A proline sits in a loop of the target, a SUKH-3 domain containing protein from Oxalobacteraceae, with one aspartate just before it and two just after. Its nonpolar ring among acidic neighbours is the landmark of a site that also includes a cluster of histidines and a loop rich in glycine and alanine.

The target's sequence is: MFDLSEGIRHYFKKAGWVPSNIHAEIPQAPREKALALLSEFAGLEVGSVGAGIELAKSDVCFYSELNPKASGVLKAWEKQTGEVEAIATAHHDHIIIYVGAHGFYAFTDPDDKLYELGPEFSLAMEKLLLGLNYGTAMKPD

The starting design, a helical minibinder of 63 residues, is: MRRYEMTEEMMVDFAVFLIERMRNYKEGVEEAERELLDILRENINNSEEFYRRAKALYRRLLA

A model of the two together, with the target as the first chain:
């Protein structure tokens, strides 16, 4: 399944995460990837808002199930991301976390910017939970 | 949760979130940071107005 670095595993455990011993390959398609993520993390409220390493750190609140209203295509970035599925919110719902075929993204309120958090779940979660810089906002297509 | 229905703690958290993003993505934002903190102070009892003003400031600066 999805790995978690030692630096953030305790936040997931504190939120009630029960580690799975299933060692399945991660699906490539965004919807199946999102379902796999939610099969392990659905409904968990991980971490907290506060001072972070480079930016304010955030909570990450996983949806209990797929959210079709928030999923689909991010029109302005469609060529770069393809289809995406919303898996969580962060920072008191001011951030929506998406998974796509090639990585994870954060859509931020109030500037409506999209950030590529990286291809790996653990790094994406570290950026949010520890408050690391998200990098440069993705330019629209 | 509605973006306009923030507790005092949430409004402070949002202000800090915006300040740190201003600092990371733009230079010379000290006056905007002070203005944001004034907006927070002036609207601590009115989260809807706080959000509206904070959003307007942030978008003007970074959009």
């Amino acid at each position: 399944m999805f790995d978690l670095s030692e630096g953030i595993r305790h936040y997931f455990k504190k939120a009630g995460w029960v580690p799975s011993n299933i060692h399945a390959e991660i699906p490539q398609a965004p919807r199946e990837k999102a379902l796999a993520l939610l099969s392990e993390f659905a409904g968990l409220e991980v971490g907290s808002v506060g001072a972070g390493i480079e930016l304010a750190k955030s909570d990450v609140c996983f949806y209990s199930e797929l959210n079709p209203k928030a999923s689909g295509v991010l029109k302005a970035w469609e060529k770069q991301t393809g289809e995406v599925e919303a898996i969580a919110t962060a920072h008191h719902d001011h951030i929506i976390i998406y998974v796509g075929a090639h990585g994870f993204y954060a859509f931020t309120d109030p500037d409506d910017k999209l950030y590529e958090l990286g291809p790996e779940f653990s790094l994406a979660m570290e950026k949010l939970l520890l408050g690391l810089n998200y990098g440069t906002a993705m330019k629209p297509d | 949760m509605r973006r306009y229905e923030m507790t005092e703690e949430m409004m402070v958290d949002f202000a800090v979130f915006l300040i740190e993003r201003m600092r990371n993505y733009k230079e010379g934002v000290e006056e905007a940071e002070r203005e944001l903190l004034d907006i927070l102070r002036e609207n601590i009892n009115n989260s809807e107005e706080f959000y509206r003003r904070a959003k307007a400031l942030y978008r003007r600066l970074l959009a």

Every structure and binding outcome here is computed, and none has been measured. In the starting model, the binder's first helix runs past the target's His91, His92 and His94 toward its Leu55 and Asn133. The binder's third helix lies against the landmark proline, Pro110, and the aspartates around it. Each step makes one mutation in the current lead, the best design so far, and is judged against that lead.

With R21Q applied to the starting design, predicted binding to the target is reduced. The binder's Arg21, in the first helix, forms a salt bridge with the target's Asp111 and a hydrogen bond to its Tyr115. Glutamine is shorter and neutral, so it probably lacks both the reach and the charge for this job. The variant cannot be placed reliably on the target, and arginine stays.

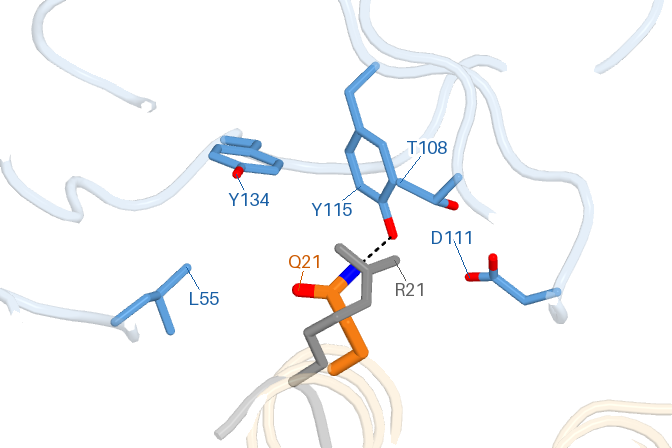
R21Q is shown with the old side chain in gray, the new one in orange and target residues, including Asp111 and Tyr115, in blue. In every panel, a dashed line is a polar contact in that particular model; the description keeps to bonds found in a majority of the models.

The K55G variant is assessed next, and it is predicted to bind less strongly than the current lead. The binder's Lys55, in the third helix, rests against the target's Pro110. Glycine has no side chain to cover that ring and also tends to loosen a helix. Either effect could contribute, but without a trustworthy model of the complex they cannot be told apart.

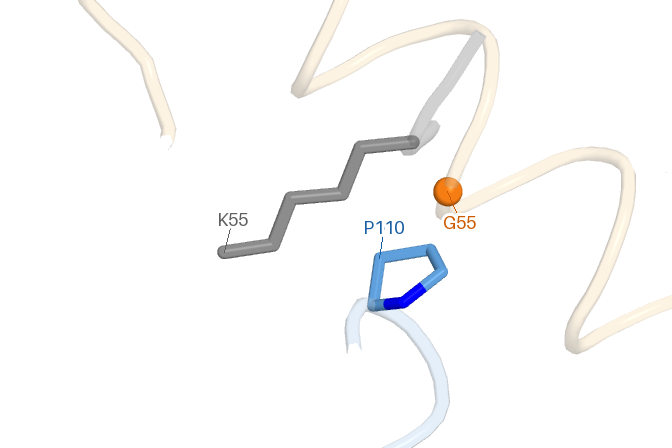
K55G is shown beside the target's Pro110.

Modelled binding under R21E is impaired, and no dependable bound arrangement emerges. The mutation puts a negative charge where the binder's Arg21 pairs with the target's Asp111, so repulsion is plausible. Since neutral glutamine also does worse, the simplest reading is that both variants miss what arginine supplies. The starting design remains the current lead.

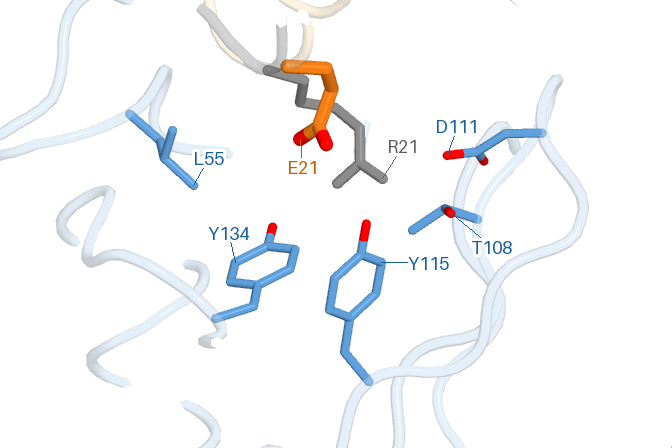
The R21E variant is laid onto the earlier design's pose, near the target's Thr108, Asp111 and Tyr115.

The next step modifies the binder through E20Q, and its predicted affinity rises sharply. Glu20, in the binder's first helix, lies against the target's Leu55 and Ala56 and hydrogen-bonds to the Ala56 backbone. Gln20 keeps these contacts, adds packing against the target's Ala51 and bonds to the backbone of its Gly52. Nearby, the binder's Val16 and Phe17 now meet the target's Ala51 and Ala56, respectively.

A carboxylate normally only accepts hydrogen bonds, whereas an amide can also donate them and costs less to remove from water. That probably suits a loop whose small residues leave its backbone exposed. The E20Q variant becomes the current lead.

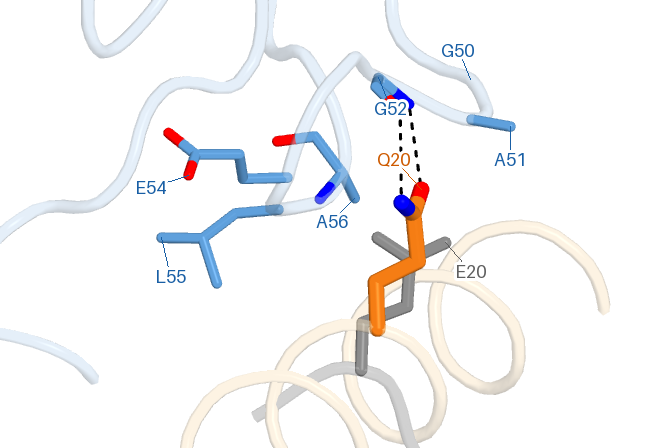
E20Q is shown with the target's Ala51, Gly52, Leu55 and Ala56.

The Y58F variant shows much poorer computed binding. Tyr58, in the binder's third helix, sits against the target's Pro110 and Asp111, and phenylalanine does the same without the hydroxyl. Elsewhere, the binder's Asp13, Phe17 and Tyr25 gain contacts with the target's His91, Thr108 and Asp111, respectively. However, the binder's Val16 and Gln20 leave the target's Ala51, and its Phe17 leaves the target's Ala56. The local contacts do not explain the drop, though a shift in how the binder sits might. Tyrosine is retained.

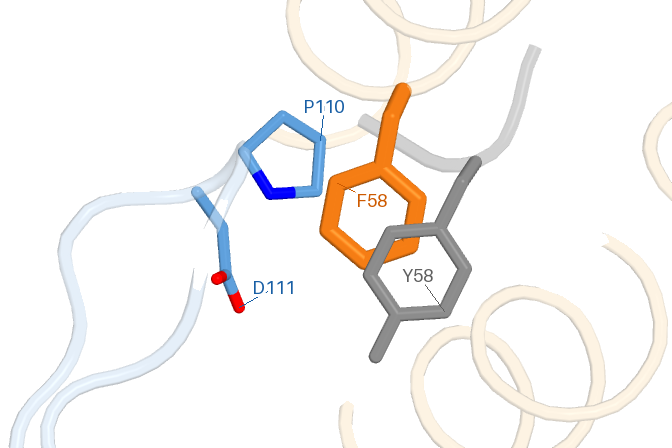
Y58F is shown against the target's Pro110 and Asp111.

On this prediction, L62M would make binding stronger. Leu62, near the end of the binder's third helix, only grazes the target's Lys113, and methionine makes no lasting contact with the target, so the contacts do not account for the gain. The mutation is carried forward, making E20Q/L62M the current lead.

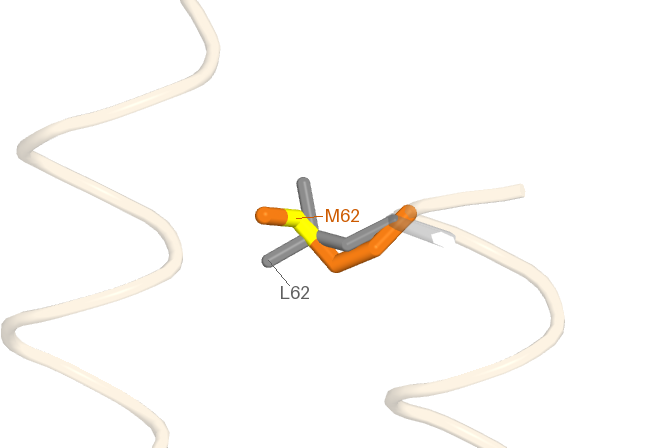
L62M is shown with no target residue close enough to draw.

With Y58F applied to this new lead, binding is expected to be reduced. Either ring still lies on the target's Pro110 and Asp111, and the binder's Arg21 gains contacts with the target's Thr108 and Asp109 backbone. Once more, the binder's Val16 and Gln20 lose the target's Ala51, and its Phe17 loses the target's Ala56. The repetition suggests that the added contacts do not compensate for a looser fit at that loop. The lead is unchanged.

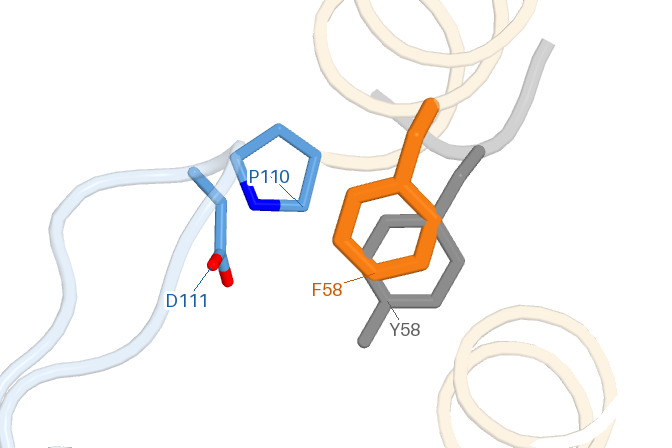
Y58F, made in the E20Q/L62M design, is shown with the target's Pro110 and Asp111.

When the K55V variant is assessed, it is predicted to bind about as strongly as the current lead. In that lead, the binder's Lys55 touches the target's Pro110 and forms a salt bridge with its Asp109. Valine keeps only the proline contact, while the binder's Gln20, Tyr25 and Tyr58 pick up interactions with the target's Gly52, Tyr115 and Asp111, respectively. Taken with the glycine result, this suggests that having a side chain against the proline matters more than its charge. With no clear gain, lysine stays.

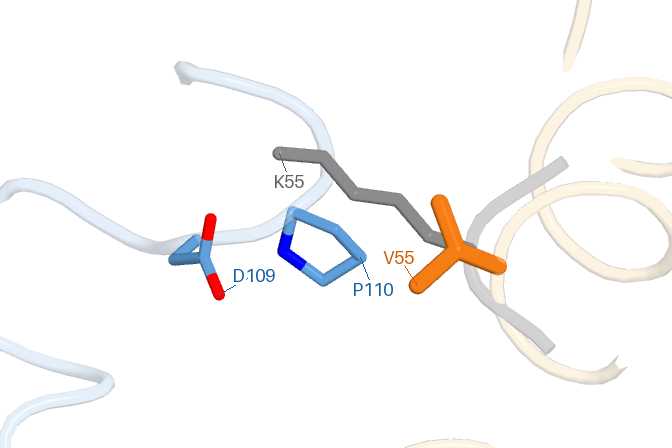
K55V is shown beside the target's Asp109 and Pro110.

Predicted binding under D13Q is severely impaired. Asp13, in the binder's first helix, nestles against the target's Val49 and His92 and hydrogen-bonds to that histidine. A short carboxylate is a good acceptor for a histidine ring, and the longer, neutral glutamine may be unable to reproduce the pairing. The variant finds no convincing position on the target and is set aside.

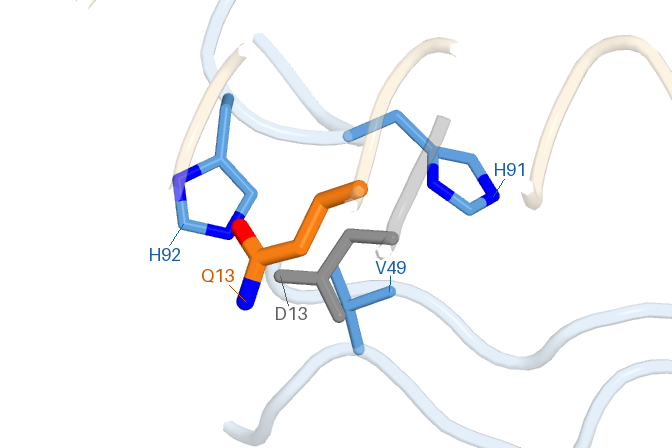
D13Q is shown with the target's Val49, His91 and His92.

The binder is next modified through F14L, and its computed affinity falls steeply. Phe14, in the binder's first helix, spans the target's His94 and Pro110. Flat aromatic rings pack well against both histidine and proline, and leucine, though hydrophobic, is smaller and branched. Shape is thus a likely cause, although the variant's placement is too uncertain to inspect. Phenylalanine is kept.

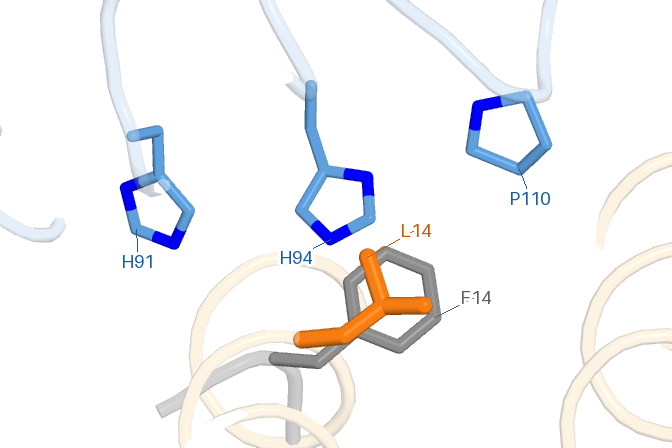
F14L is shown among the target's His91, His94 and Pro110.

The E8P variant shows better predicted binding. Position 8 lies near the start of the binder's first helix, where neither glutamate nor proline keeps in contact with the target. The only added contact is some way off, between the binder's Arg21 and the target's Thr108. Proline often fits the first turn of a helix and may stiffen it, but the contacts cannot confirm that explanation. The current lead becomes E8P/E20Q/L62M.

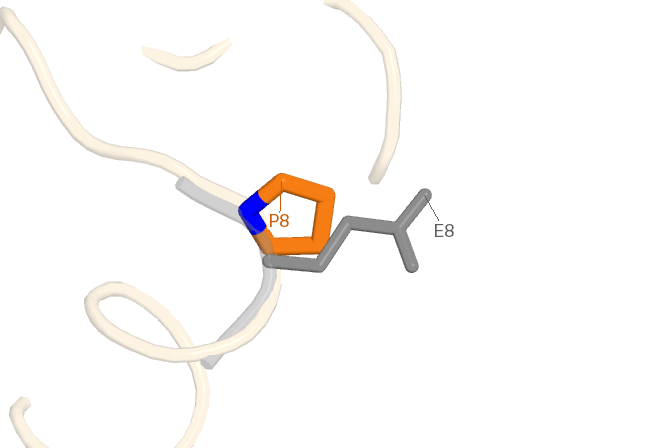
E8P is shown with no target residue near enough to appear.

According to the prediction for this lead, Y58F would make little difference to binding. Packing against the target's Pro110 and Asp111 persists. The binder's Asp13, Gln20 and Arg21 gain hydrogen bonds to the target's backbone at His91, Glu54 and Asp109, respectively, while Gln20 stops packing against the target's Ala56. This time the contacts with the target's Ala51 survive, which may be why the mutation is tolerated. A mutation's effect can depend on the design that receives it. Tyrosine remains in the lead.

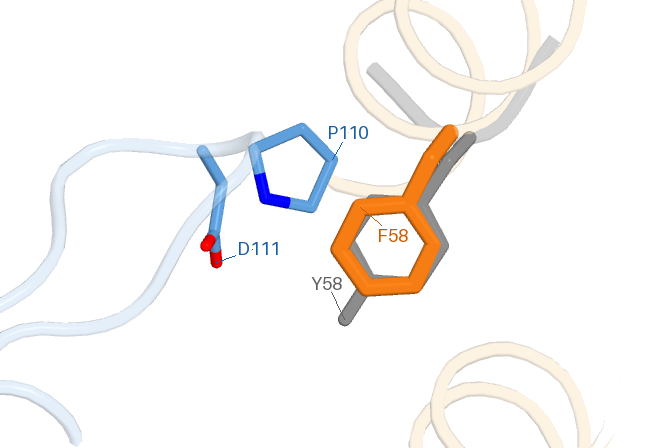
Y58F, made in the E8P/E20Q/L62M design, is shown with the target's Pro110 and Asp111.

With Y25N applied, modelled binding is greatly reduced. Tyr25, in the binder's first helix, lies against the target's Gly135 and hydrogen-bonds to its backbone. Asparagine is polar too, but apparently too short, as it holds no stable contact. The binder's Met6 and Arg21 gain contacts with the target's His94 and Asp109, but packing on the target's Ala51 disappears, along with that between the binder's Phe17 and the target's Ala56. The mutation is dropped.

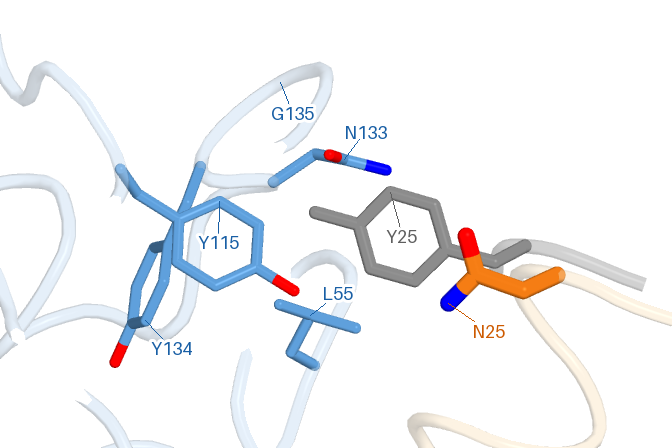
Y25N is shown near the target's Tyr115, Tyr134 and Gly135.

The V16M variant, assessed in turn, is predicted to bind far less strongly than the current lead. Val16, in the binder's first helix, fits against the target's Ala51, whereas methionine finds no steady partner. The binder's Gln20 also loses the target's Ala51 and its bond to the Gly52 backbone, and the binder's Arg21 no longer packs against the target's Thr108. A long, flexible side chain seems to disturb a fit that compact valine allows, and valine stays.

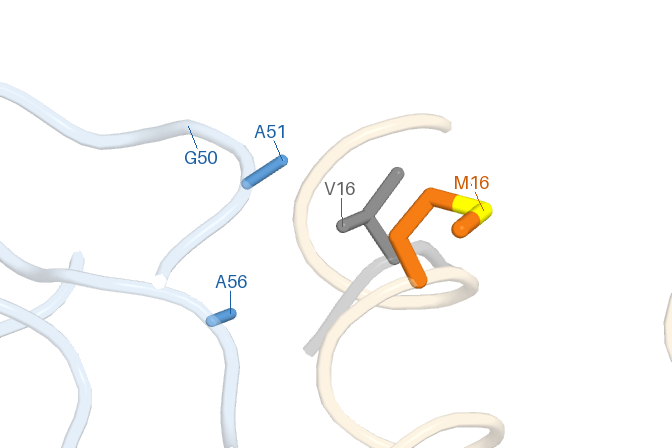
V16M is shown beside the target's Gly50, Ala51 and Ala56.

Computed binding under Y25M is badly impaired, with no reliable model of the complex. Methionine offers more length than asparagine, but it lacks the ring and hydroxyl that the binder's Tyr25 presents to the target's Gly135. The two replacements together suggest that this position needs reach and hydrogen bonding in one side chain. The lead keeps tyrosine.

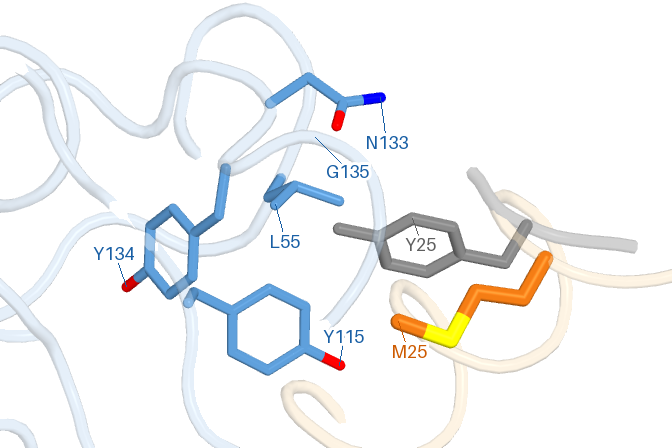
Y25M is shown near the target's Asn133, Tyr134 and Gly135.

When the binder is modified through F17Q, its predicted affinity falls a long way. Phe17, in the middle of the binder's first helix, contacts the target's Ala56, His91 and Ile95, linking the small-residue loop to the histidine cluster. A polar amide probably fills that space poorly and is costly to bury beside alanine and isoleucine. The variant has no well-defined bound position and is not kept.

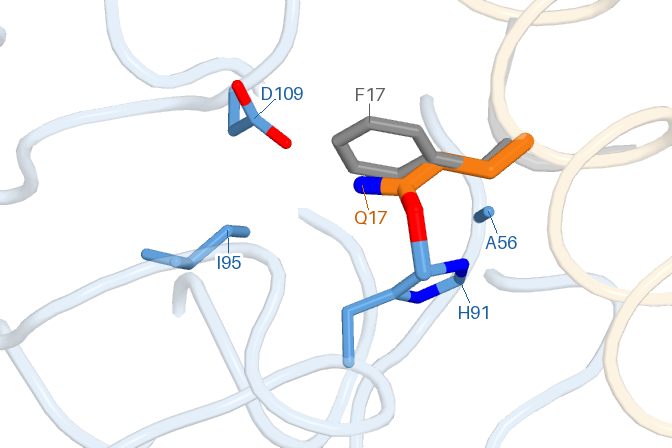
F17Q is shown among the target's Ala56, His91 and Ile95.

The R41E variant shows essentially unchanged binding in the prediction. Position 41 is in the binder's second helix, and neither side chain steadily touches the target, which probably explains why even a charge reversal is tolerated. The binder's Tyr25 gains packing against the target's Tyr115 without evident benefit, and the current lead stands.

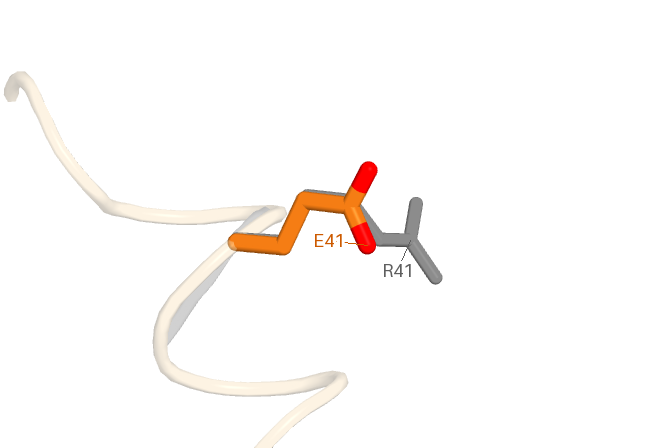
R41E is shown with no target residue within drawing range.

On this prediction, N24G would make binding much weaker. Asn24, in the binder's first helix, leans on the target's Leu55 and hydrogen-bonds to its Asn133, while glycine merely brushes these residues and the target's Glu54. The binder's Tyr25 and Arg59 gain contacts with the target's Leu55 and Asp111, but its Val16 loses the target's Ala51. The missing amide, perhaps with a more flexible helix, is the likely cost. Asparagine stays.

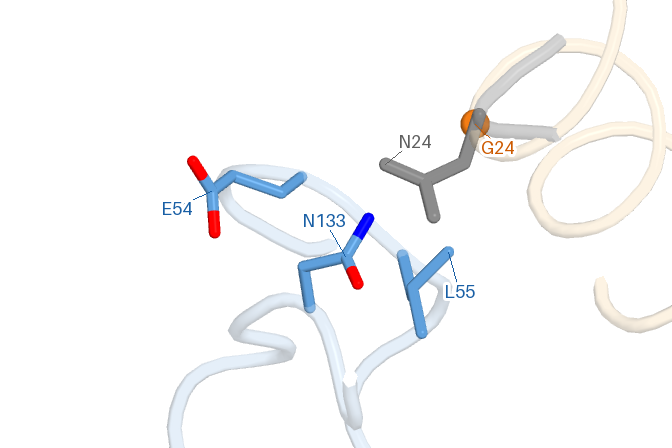
N24G is shown with the target's Glu54, Leu55 and Asn133.

With F14M applied, binding is expected to be sharply reduced, and the variant cannot be positioned with confidence. Methionine is flexible and nonpolar, but it has no flat face like the one the binder's Phe14 offers to the target's His94 and Pro110. Because leucine fares similarly, hydrophobicity alone appears insufficient here. The mutation is not adopted.

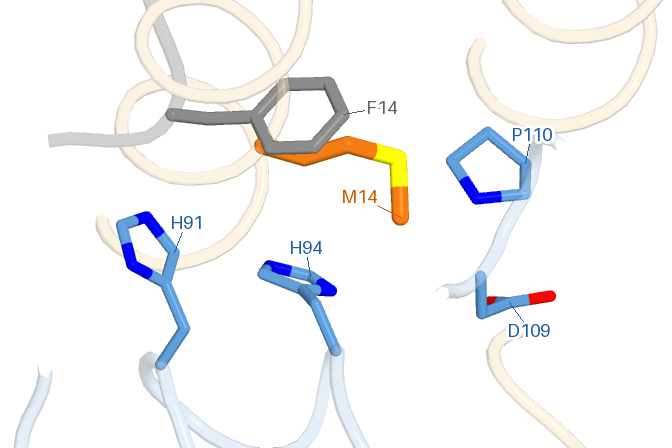
F14M is shown among the target's His91, His94, Asp109 and Pro110.

The best design of the series is E8P/E20Q/L62M, which is predicted to bind far better than the start and has a confidently modelled interface. Its sequence is: MRRYEMTPEMMVDFAVFLIQRMRNYKEGVEEAERELLDILRENINNSEEFYRRAKALYRRLMA

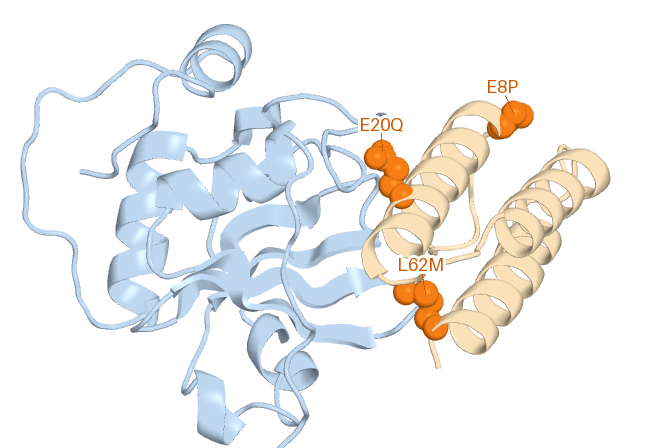
The whole final complex is shown with the target in pale blue, the binder in pale orange and the side chains changed by E8P/E20Q/L62M as orange spheres.

The predictions favor a binder whose first helix carries most of the interface. At its centre they favor aromatic rings, with Phe14 against the target's His94 and Pro110, and Phe17 against its Ala56, His91 and Ile95. Facing the target's loop around Ala51, they favor a compact Val16 and a neutral Gln20 that can bond to exposed backbone. Several variants with weaker predicted binding lose packing at this loop, so it is worth checking even after a distant mutation. The binder's other polar side chains need the length and chemistry to meet specific target partners: Asp13 for His92, Arg21 for Asp111 and Tyr115, Asn24 for Asn133, and Tyr25 for the Gly135 backbone.

On the binder's third helix, the predictions favor covering the target's Pro110, with lysine or valine at position 55 and tyrosine as the safer ring at 58. They also favor the binder's Pro8 and Met62, for reasons that direct contacts do not reveal. The binder changes they argue against are leucine or methionine at 14, glutamine at 13 or 17, methionine at 16, a carboxylate at 20, loss of the arginine at 21 or the tyrosine at 25, and glycine at 24 or 55.